The target was the plasmid stabilization system protein from Aeoliella mucimassa.

Target sequence: MQNALGETLSQIERSPYLGEQYDHPKLHNVRRVLVNRYSNYSLYYQVNESSILVIRAIHNARQIDSALATPP

Starting antibody Fv, with heavy (H:) and light (L:) chains each numbered sequentially and unprefixed residues belonging to the target: VH: QVQLVESGPALVKPTQTLTLTCSFSGFSLDDDDVLLSWIRQPPGKALEWLALIWPADLTLYSSSLKTRLTISKDTSKSQVVLTMTNMDPVDTATYYCARQYNDDLFSYYPFDLWGRGTLVTVSS VL: QPVLTQPPSASGTPGQRVTISCSGSSSRIGRLPISWYQQVPGTAPKLLIYGNNKRPSGVPDRFSGSKSATSASLAISGLQSEDEADYYCAAYAISSSSGNVFGGGTKLTVL

This is the structural model for those sequences.
């Protein structure tokens, strides 16, 4: 059985550039997609060459830049 | 005080369903920075990740075991529940509940807090 | 999903430096953040290193981590008798088919 997060991950693994480009001040190649059936959440991921790296699933009302801030 | 406590220990017979409860305190699973996982360790063997749950009931499962596993949470009781069907003697292990916490972008959700573990024995 | 290989054992004497390696079955371990855990026999694992090389509060600075394109290492300097434990690396490997992946573990003996 495929759950909502698993379905979303399968989609971006198959099509890494499916997500909307997200311009962050310090992170590069970041994209986001709505989580299937959980449209109040976005999955943020980074695309590098042929692979993705999951960053976070974040509630859409949260302050996005601070939630993705680079550590000191 | 931040802690995790697994239910048990448990003795189950082959083919029965295991249900484990992780009771947590001192933090919330409504925080997007927090995940909770189940991990097991057969006697004398390595750690094996089983399942995780995110705040909005977003779940992932080990691919080899996903047809047998269900993870859920009950926020009103501050509990996460793991169910594993069709138990077999090879599933005998210590089962751990562990928190994954991401306080910055480059933490990548390490297992920063572990329960003490609960022994599950599967024998006829 | 990656397989993480650790030597099954390591040893050292008090005061010495010991390293424990963690290598991936694929060349992609260099993209996966690595964490390290200490497990004293009979107890739960404890986080030592996260994000390849960061120490949580309360972990002595004699524990350090490093990572290359093909492997990760945990170094323990000033070895103490209480460091005798099992050590596990783990890779952050969240995907449609997996979560984190653990190495096979290394038993460290302090002579």
């Amino acid at each position: 059985m495929q759950n909502a997060l698993g379905e979303t991950l399968s989609q971006i693994e198959r099509s890494p550039y499916l997500g909307e480009q997200y311009d962050h001040p310090k992170l590069h190649n970041v994209r986001r997609v709505l989580v299937n059936r959980y449209s109040n959440y976005s999955l943020y991921y980074q695309v590098n060459e042929s692979s993705i790296l999951v960053i976070r699933a974040i509630h859409n009302a949260r302050q996005i830049d601070s939630a993705l801030a680079t550590p000191p | 005080q931040v802690q995790l406590v697994e239910s048990g220990p448990a003795l189950v017979k082959p083919t029965q369903t295991l249900t484990l409860t992780c009771s947590f305190s001192g933090f919330s699973l409504d925080d997007d920075d927090v995940l909770l996982s189940w991990i097991r360790q057969p006697p004398g063997k390595a750690l094996e990740w089983l399942a995780l749950i995110w705040p909005a009931d977003l779940t992932l499962y080990s691919s080899s075991l996903k047809t047998r596993l269900t993870i859920s949470k009950d926020t009103s009781k501050s509990q996460v529940v793991l169910t594993m069907t069709n138990m077999d003697p090879v599933d005998t292990a210590t089962y751990y509940c562990a928190r994954q916490y991401n306080d910055d972008l480059f933490s990548y959700y390490p297992f920063d807090l572990w329960g003490r573990g609960t022994l599950v024995t599967v024998s006829s | 999903q990656p397989v993480l290989t650790q030597p099954p054992s390591a040893s050292g004497t008090p005061g010495q430096r010991v390293t424990i390696s963690c290598s991936g079955s694929s060349s992609r371990i260099g993209r996966l953040p690595i964490s390290w855990y200490q497990q004293v026999p009979g107890t739960a694992p404890k986080l030592l290193i996260y994000g390849n090389n960061k120490r949580p509060s309360g972990v002595p600075d004699r524990f350090s981590g490093s990572k290359s394109a093909t492997s990760a290492s945990l170094a323990i300097s000033g070895l103490q008798s209480e460091d005798e434990a099992d050590y596990y690396c783990a890779a952050y490997a969240i995907s449609s088919s997996s979560g984190n992946v653990f190495g096979g573990g290394t038993k460290l003996t302090v002579l």

All structures and binding effects here were computed rather than measured, and may be mistaken.

## Trial 1

With L:Y92->L + L:S96->L, both in CDR-L3, predicted affinity fell sharply. In the starting design, L:Y92 lay against target strand residues L53 and V54 and hydrogen-bonded to the V54 backbone. L:S96 rested on helix residues L9 and S10 and hydrogen-bonded to E13. Leucine has no hydroxyl, so either mutation could have removed a polar anchor, but the variant gave no reliable complex to inspect.

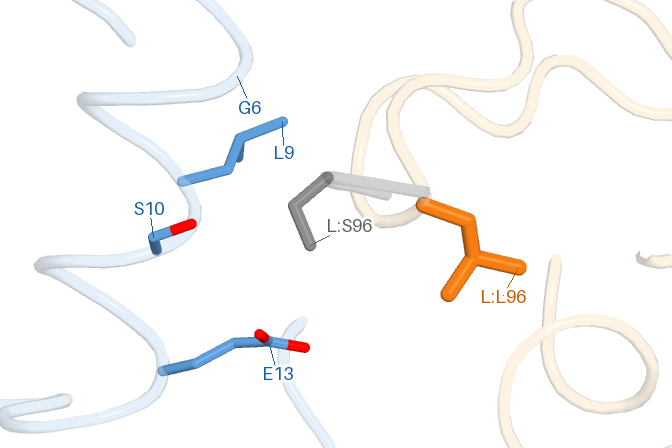
L:S96->L beside target L9, S10 and E13, with the old side chain gray, the new one orange and target residues blue. The close-ups each come from a single predicted structure, whose polar contacts are dashed; the description keeps to bonds found in a majority of the models.

## Trial 2

H:T59->V + H:Y108->K left predicted affinity about level, and the parent was kept. In CDR-H2, valine preserved the backbone hydrogen bond to target N3 and replaced threonine's side-chain bond with packing. In CDR-H3, lysine gave up tyrosine's contact with L53 and only grazed I55. Neither original side chain seemed essential, although gains elsewhere may have offset the losses.

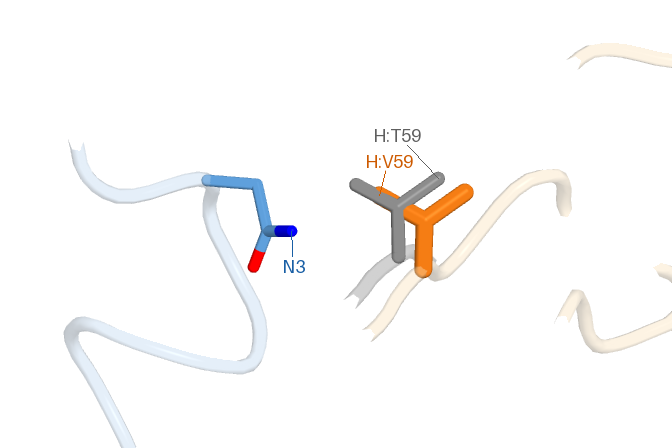
H:T59->V next to target N3.

## Trial 3

The variant H:P55->S + H:Y61->F + L:R31->A ranked higher and became the parent. The CDR-H2 positions remained marginal, with H:S55 near target Y41 and H:F61 near M1 and N3. In CDR-L1, alanine lost arginine's salt bridge to E49 and only brushed L53. The contacts did not explain the gain, but they suggested that this salt bridge was dispensable.

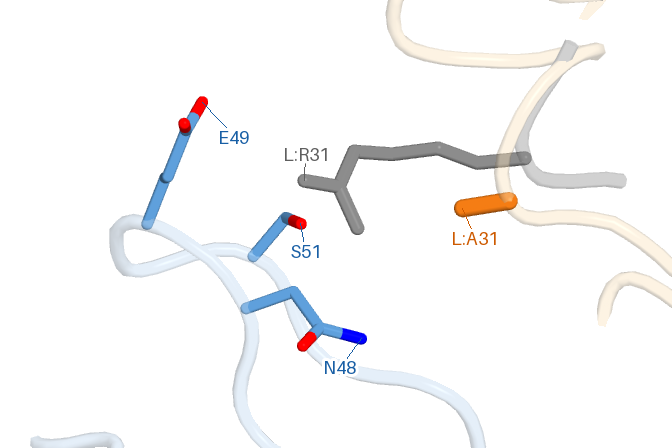
L:R31->A near target N48, E49 and S51.

## Trial 4

H:D32->N + H:F106->I + L:S96->V was expected to reduce affinity greatly and was discarded. In CDR-H1, asparagine still touched target I58 but lost aspartate's hydrogen bond to the H59 backbone. H:I106 contacted T70, whereas phenylalanine had contacted L27. L:V96 retained the backbone bond to E13 but lost the side-chain bond and the packing on L9. The loss of polar anchors at separate sites was a plausible cause, though no mutation was tested alone.

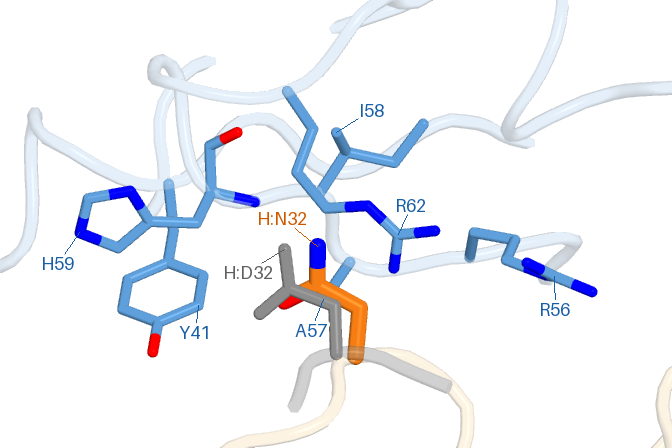
H:D32->N among target R56, I58, H59 and R62.

## Trial 5

After H:F61->Y + H:F106->L, the design ranked much as before, so the parent stayed. The restored tyrosine remained at the fringe near target N3. H:L106 lost phenylalanine's packing on L27 and found no lasting replacement. That contact therefore appeared to contribute little, which pointed to the other mutations as likelier causes of the fall in trial 4.

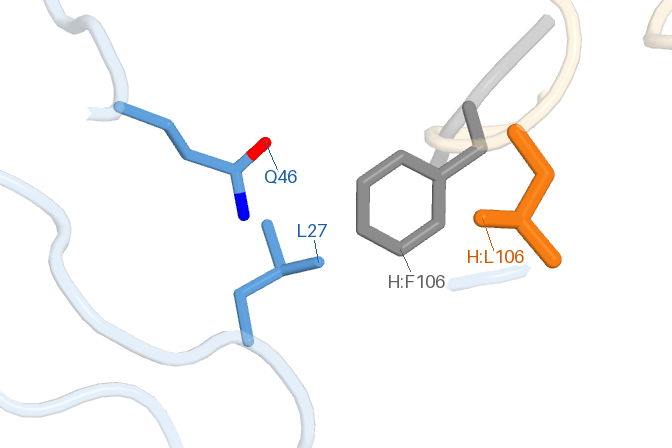
H:F106->L with target L27 and Q46.

## Trial 6

Predicted affinity dropped steeply for H:D32->I + H:F106->L + L:S95->F, and no dependable pose emerged. Since H:F106->L had just been tolerated, suspicion fell on the other two. Isoleucine could not reproduce the hydrogen bond from H:D32 to the target H59 backbone. Phenylalanine added bulk in CDR-L3, where L:S95 had sat at the edge of L9 and E13, and may have crowded the helix.

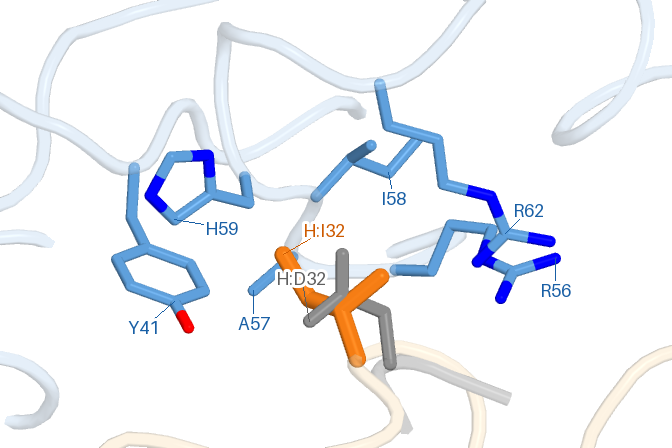
H:D32->I superimposed on the parent's pose, near target I58, H59 and R62.

## Trial 7

H:D33->N + H:S107->P raised predicted affinity, and both mutations were carried forward. In CDR-H1, H:N33 exchanged salt bridges with target R56 and R62 for a hydrogen bond to R56. In CDR-H3, where serine had made no stable contact, H:P107 packed against L53 and I55. Nearby, the H:D104 backbone gained a bond to R56 and H:L105 reached H24 and K26, although H:D32 lost its bond to H59.

Proline restricts the backbone and offers a nonpolar ring, so it may have settled the loop against the hydrophobic strand. Its share of the gain could not be separated from that of asparagine.

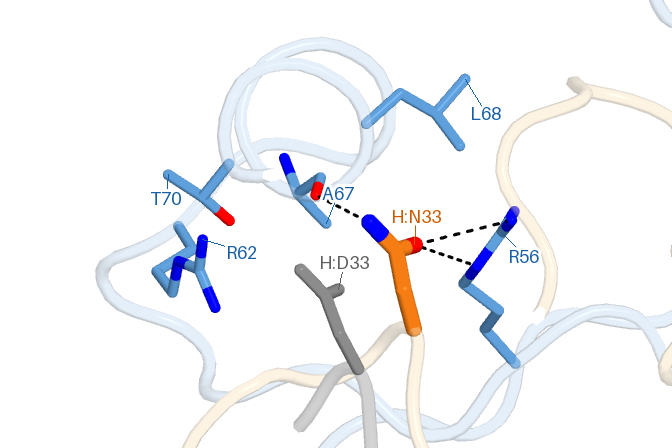
H:D33->N facing target R56 and R62.

## Trial 8

The combination H:F27->H + H:L105->Y + L:S95->D ranked far below the parent. Heavy-chain position 27 had no stable target contact before or after. H:L105 had nestled among H24, K26, L27 and L68, whereas tyrosine lost H24 and L68 and met A69 and T70, suggesting that the larger ring fitted poorly. L:D95 also brought a negative charge close to E13, a likely source of repulsion.

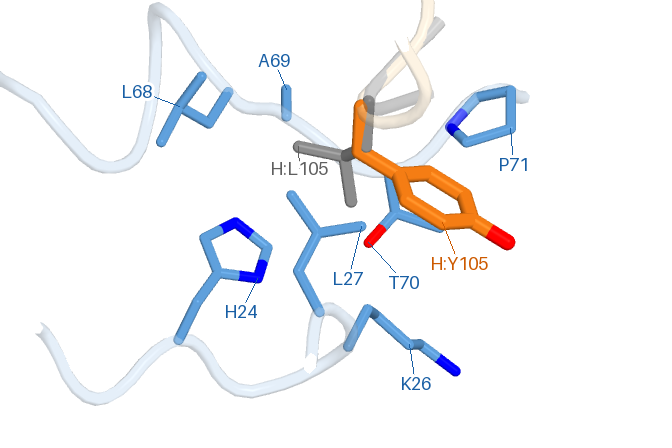
H:L105->Y among target H24, K26, L27, L68, A69 and T70.

## Trial 9

H:R99->G + H:L105->Y was expected to reduce affinity and was not kept. This time tyrosine had no steady hold on the target at all. H:F106 and H:P107 lost L53, and H:D104 lost its backbone bond to R56. H:R99 had made no lasting target contact, but a flexible glycine at the base of CDR-H3 may have loosened the loop, adding to the loss of leucine's packing.

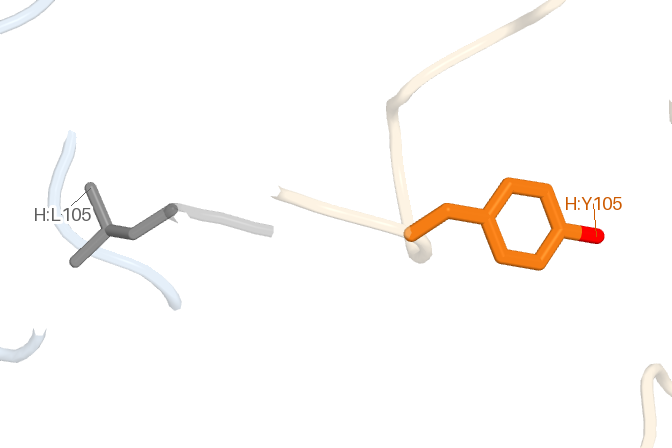
H:L105->Y with the parent overlaid on the variant's pose and no target residue close enough to draw.

## Trial 10

A large fall in predicted affinity followed H:L58->T + H:L105->V + L:R28->W. The parent's H:L58, in CDR-H2, leaned on target Y38, and H:L105 occupied the patch around L27 and L68. Threonine and valine are shorter and branch nearer the backbone, so they may have failed to reach these surfaces. L:R28, in CDR-L1, had no persistent target contact. Without a credible pose, the cause remained uncertain.

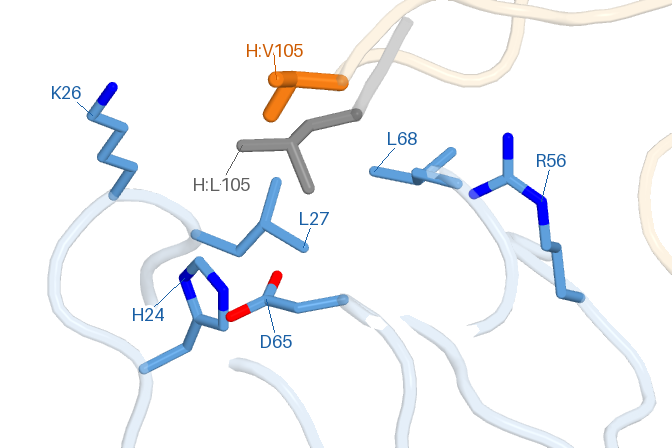
H:L105->V placed on the parent's pose, near target H24, K26, L27 and L68.

## Trial 11

H:L58->N + L:Y92->F ranked much lower, again without a trustworthy complex. Asparagine put a polar amide where leucine had packed on target Y38. Phenylalanine removed the hydroxyl of L:Y92, which only skimmed V54 and I55 in this parent but had bonded to the V54 backbone at the start. Either change might have mattered, as each position had also been mutated in an earlier steep decline.

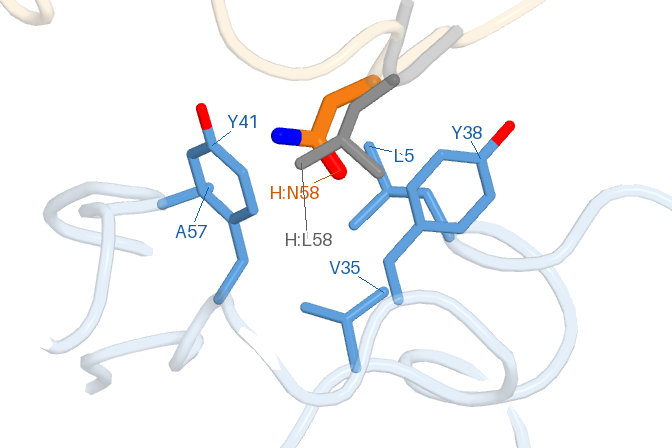
H:L58->N overlaid on the parent's pose, beside target L5, V35, Y38 and Y41.

## Trial 12

With H:D32->E + H:R99->G, predicted affinity fell. Glutamate kept the negative charge but barely reached target R62, with which aspartate had formed a salt bridge, so length seemed to matter as well as charge. CDR-H3 also shifted: H:L105 lost H24 and K26, and H:D104 lost its backbone bond to R56, though H:D103 gained a salt bridge there. The same backbone bond had vanished in trial 9, consistent with glycine disturbing the loop.

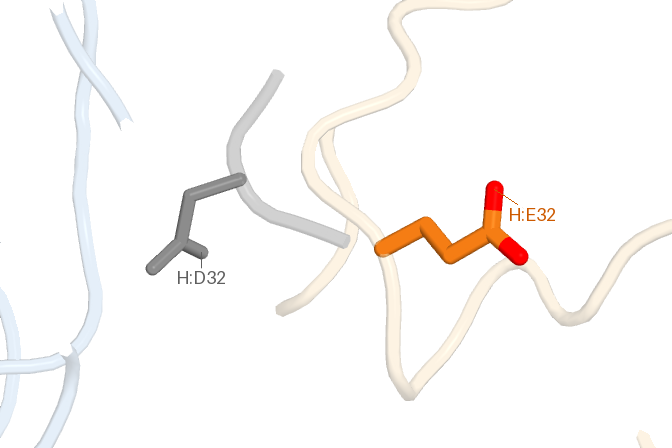
H:D32->E with the parent superimposed on the variant's pose and no target residue within drawing range.

## Trial 13

H:D57->N + H:L58->I + L:S95->D ranked lower, and the parent was retained. In CDR-H2, H:N57 formed a backbone hydrogen bond to target Y38, which aspartate had only grazed. H:I58 extended the packing from Y38 to L5 and Y41, while H:T59 lost its bonds to N3. As in trial 8, L:D95 sat near E13, and repulsion between the carboxylates may have outweighed the added contacts.

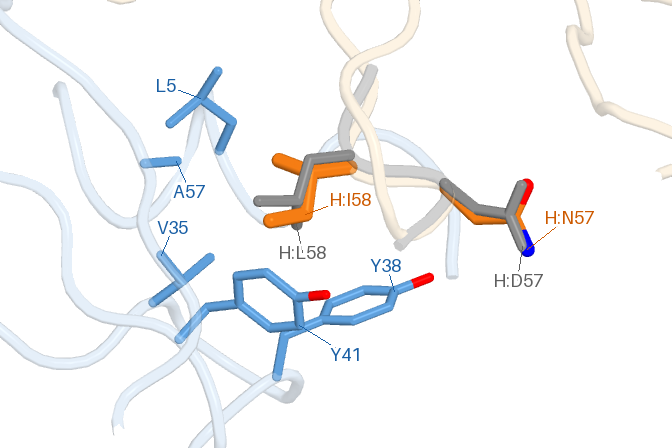
H:D57->N + H:L58->I near target L5, V35, Y38 and Y41.

## Trial 14

No clear change in predicted affinity came from H:D31->F + H:T59->L, and neither was adopted. Heavy-chain position 31, in CDR-H1, stayed without a regular target partner. H:L59 gave up threonine's hydrogen bonds to N3 and packed on Q2 instead. As in trial 2, this position appeared to accept a nonpolar side chain.

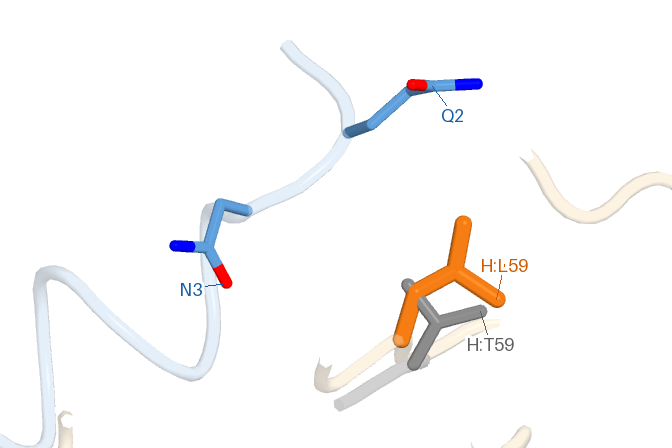
H:T59->L beside target Q2 and N3.

## Trial 15

H:T59->V + L:N100->V was expected to enhance affinity, and the variant became the parent. H:V59 lost the bonds to target N3 and only brushed Q2, N3 and L5. Light-chain position 100, in CDR-L3, had no stable target contact in either form. Elsewhere, H:S55 gained packing and a backbone hydrogen bond with Y41, and H:D32 recovered its bond to H59, so the benefit was probably indirect. H:T59->V had been part of a neutral pair in trial 2, but the different parent and partner mutation prevented assigning credit.

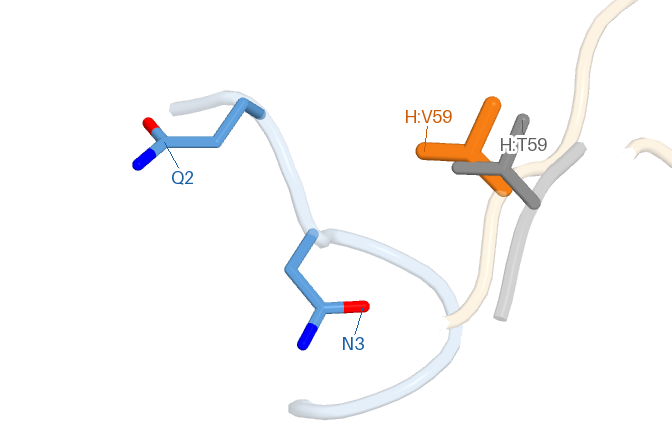
H:T59->V alongside target Q2 and N3.

## Trial 16

For H:F61->Y + H:L105->D, predicted affinity fell a long way. Tyrosine stayed peripheral near target N3, as it had when tolerated in trial 5. Aspartate abandoned leucine's contacts with H24, K26, L27 and L68 and merely grazed P71, while H:S55 and H:D57 lost their bonds to Y41. Putting a short, charged side chain at a largely hydrophobic contact was the likelier cause.

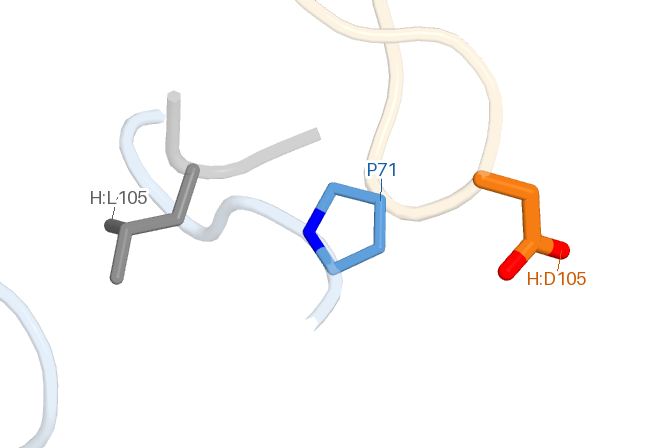
H:L105->D near target P71, with the parent laid onto the variant's pose.

## What the predictions favored

The best design came from trial 15 and ranked far above the start, with a moderately confident predicted interface. It carried H:D33->N + H:P55->S + H:T59->V + H:Y61->F + H:S107->P + L:R31->A + L:N100->V.

Final sequence: VH: QVQLVESGPALVKPTQTLTLTCSFSGFSLDDDNVLLSWIRQPPGKALEWLALIWSADLVLFSSSLKTRLTISKDTSKSQVVLTMTNMDPVDTATYYCARQYNDDLFPYYPFDLWGRGTLVTVSS VL: QPVLTQPPSASGTPGQRVTISCSGSSSRIGALPISWYQQVPGTAPKLLIYGNNKRPSGVPDRFSGSKSATSASLAISGLQSEDEADYYCAAYAISSSSGVVFGGGTKLTVL

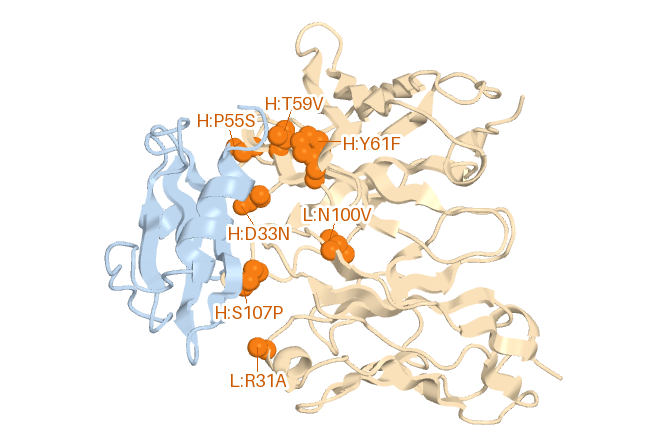
The final complex, with the target pale blue, the binder pale orange and side chains that differ from the start as orange spheres.

The predictions favored nonpolar packing along the target strand from L53 to A57, supplied by H:W54, H:F106, H:P107, L:Y92 and L:I94, with the tyrosines L:Y92 and H:Y109 bonding to its backbone. On either side, they favored leucine at H:105, against H24, K26, L27 and L68, and at H:58, against L5, V35, Y38 and Y41.

The preferred polar contacts came mostly from short side chains: aspartate at H:32 for H59 and R62, serine at L:96 for E13, and H:S55 and H:D57 for Y41. Neutral H:N33 sufficed beside R56, and the salt bridge to E49 and the H:T59 bonds to N3 appeared dispensable.

Because mutations always came in groups, the warnings were inferences. The predictions disfavored aromatic, shorter or charged replacements for H:L105, polar residues at H:58, glycine at H:99, replacing H:D32 or the hydroxyl-bearing L:Y92 and L:S96, and placing bulk or negative charge at L:95 next to target E13.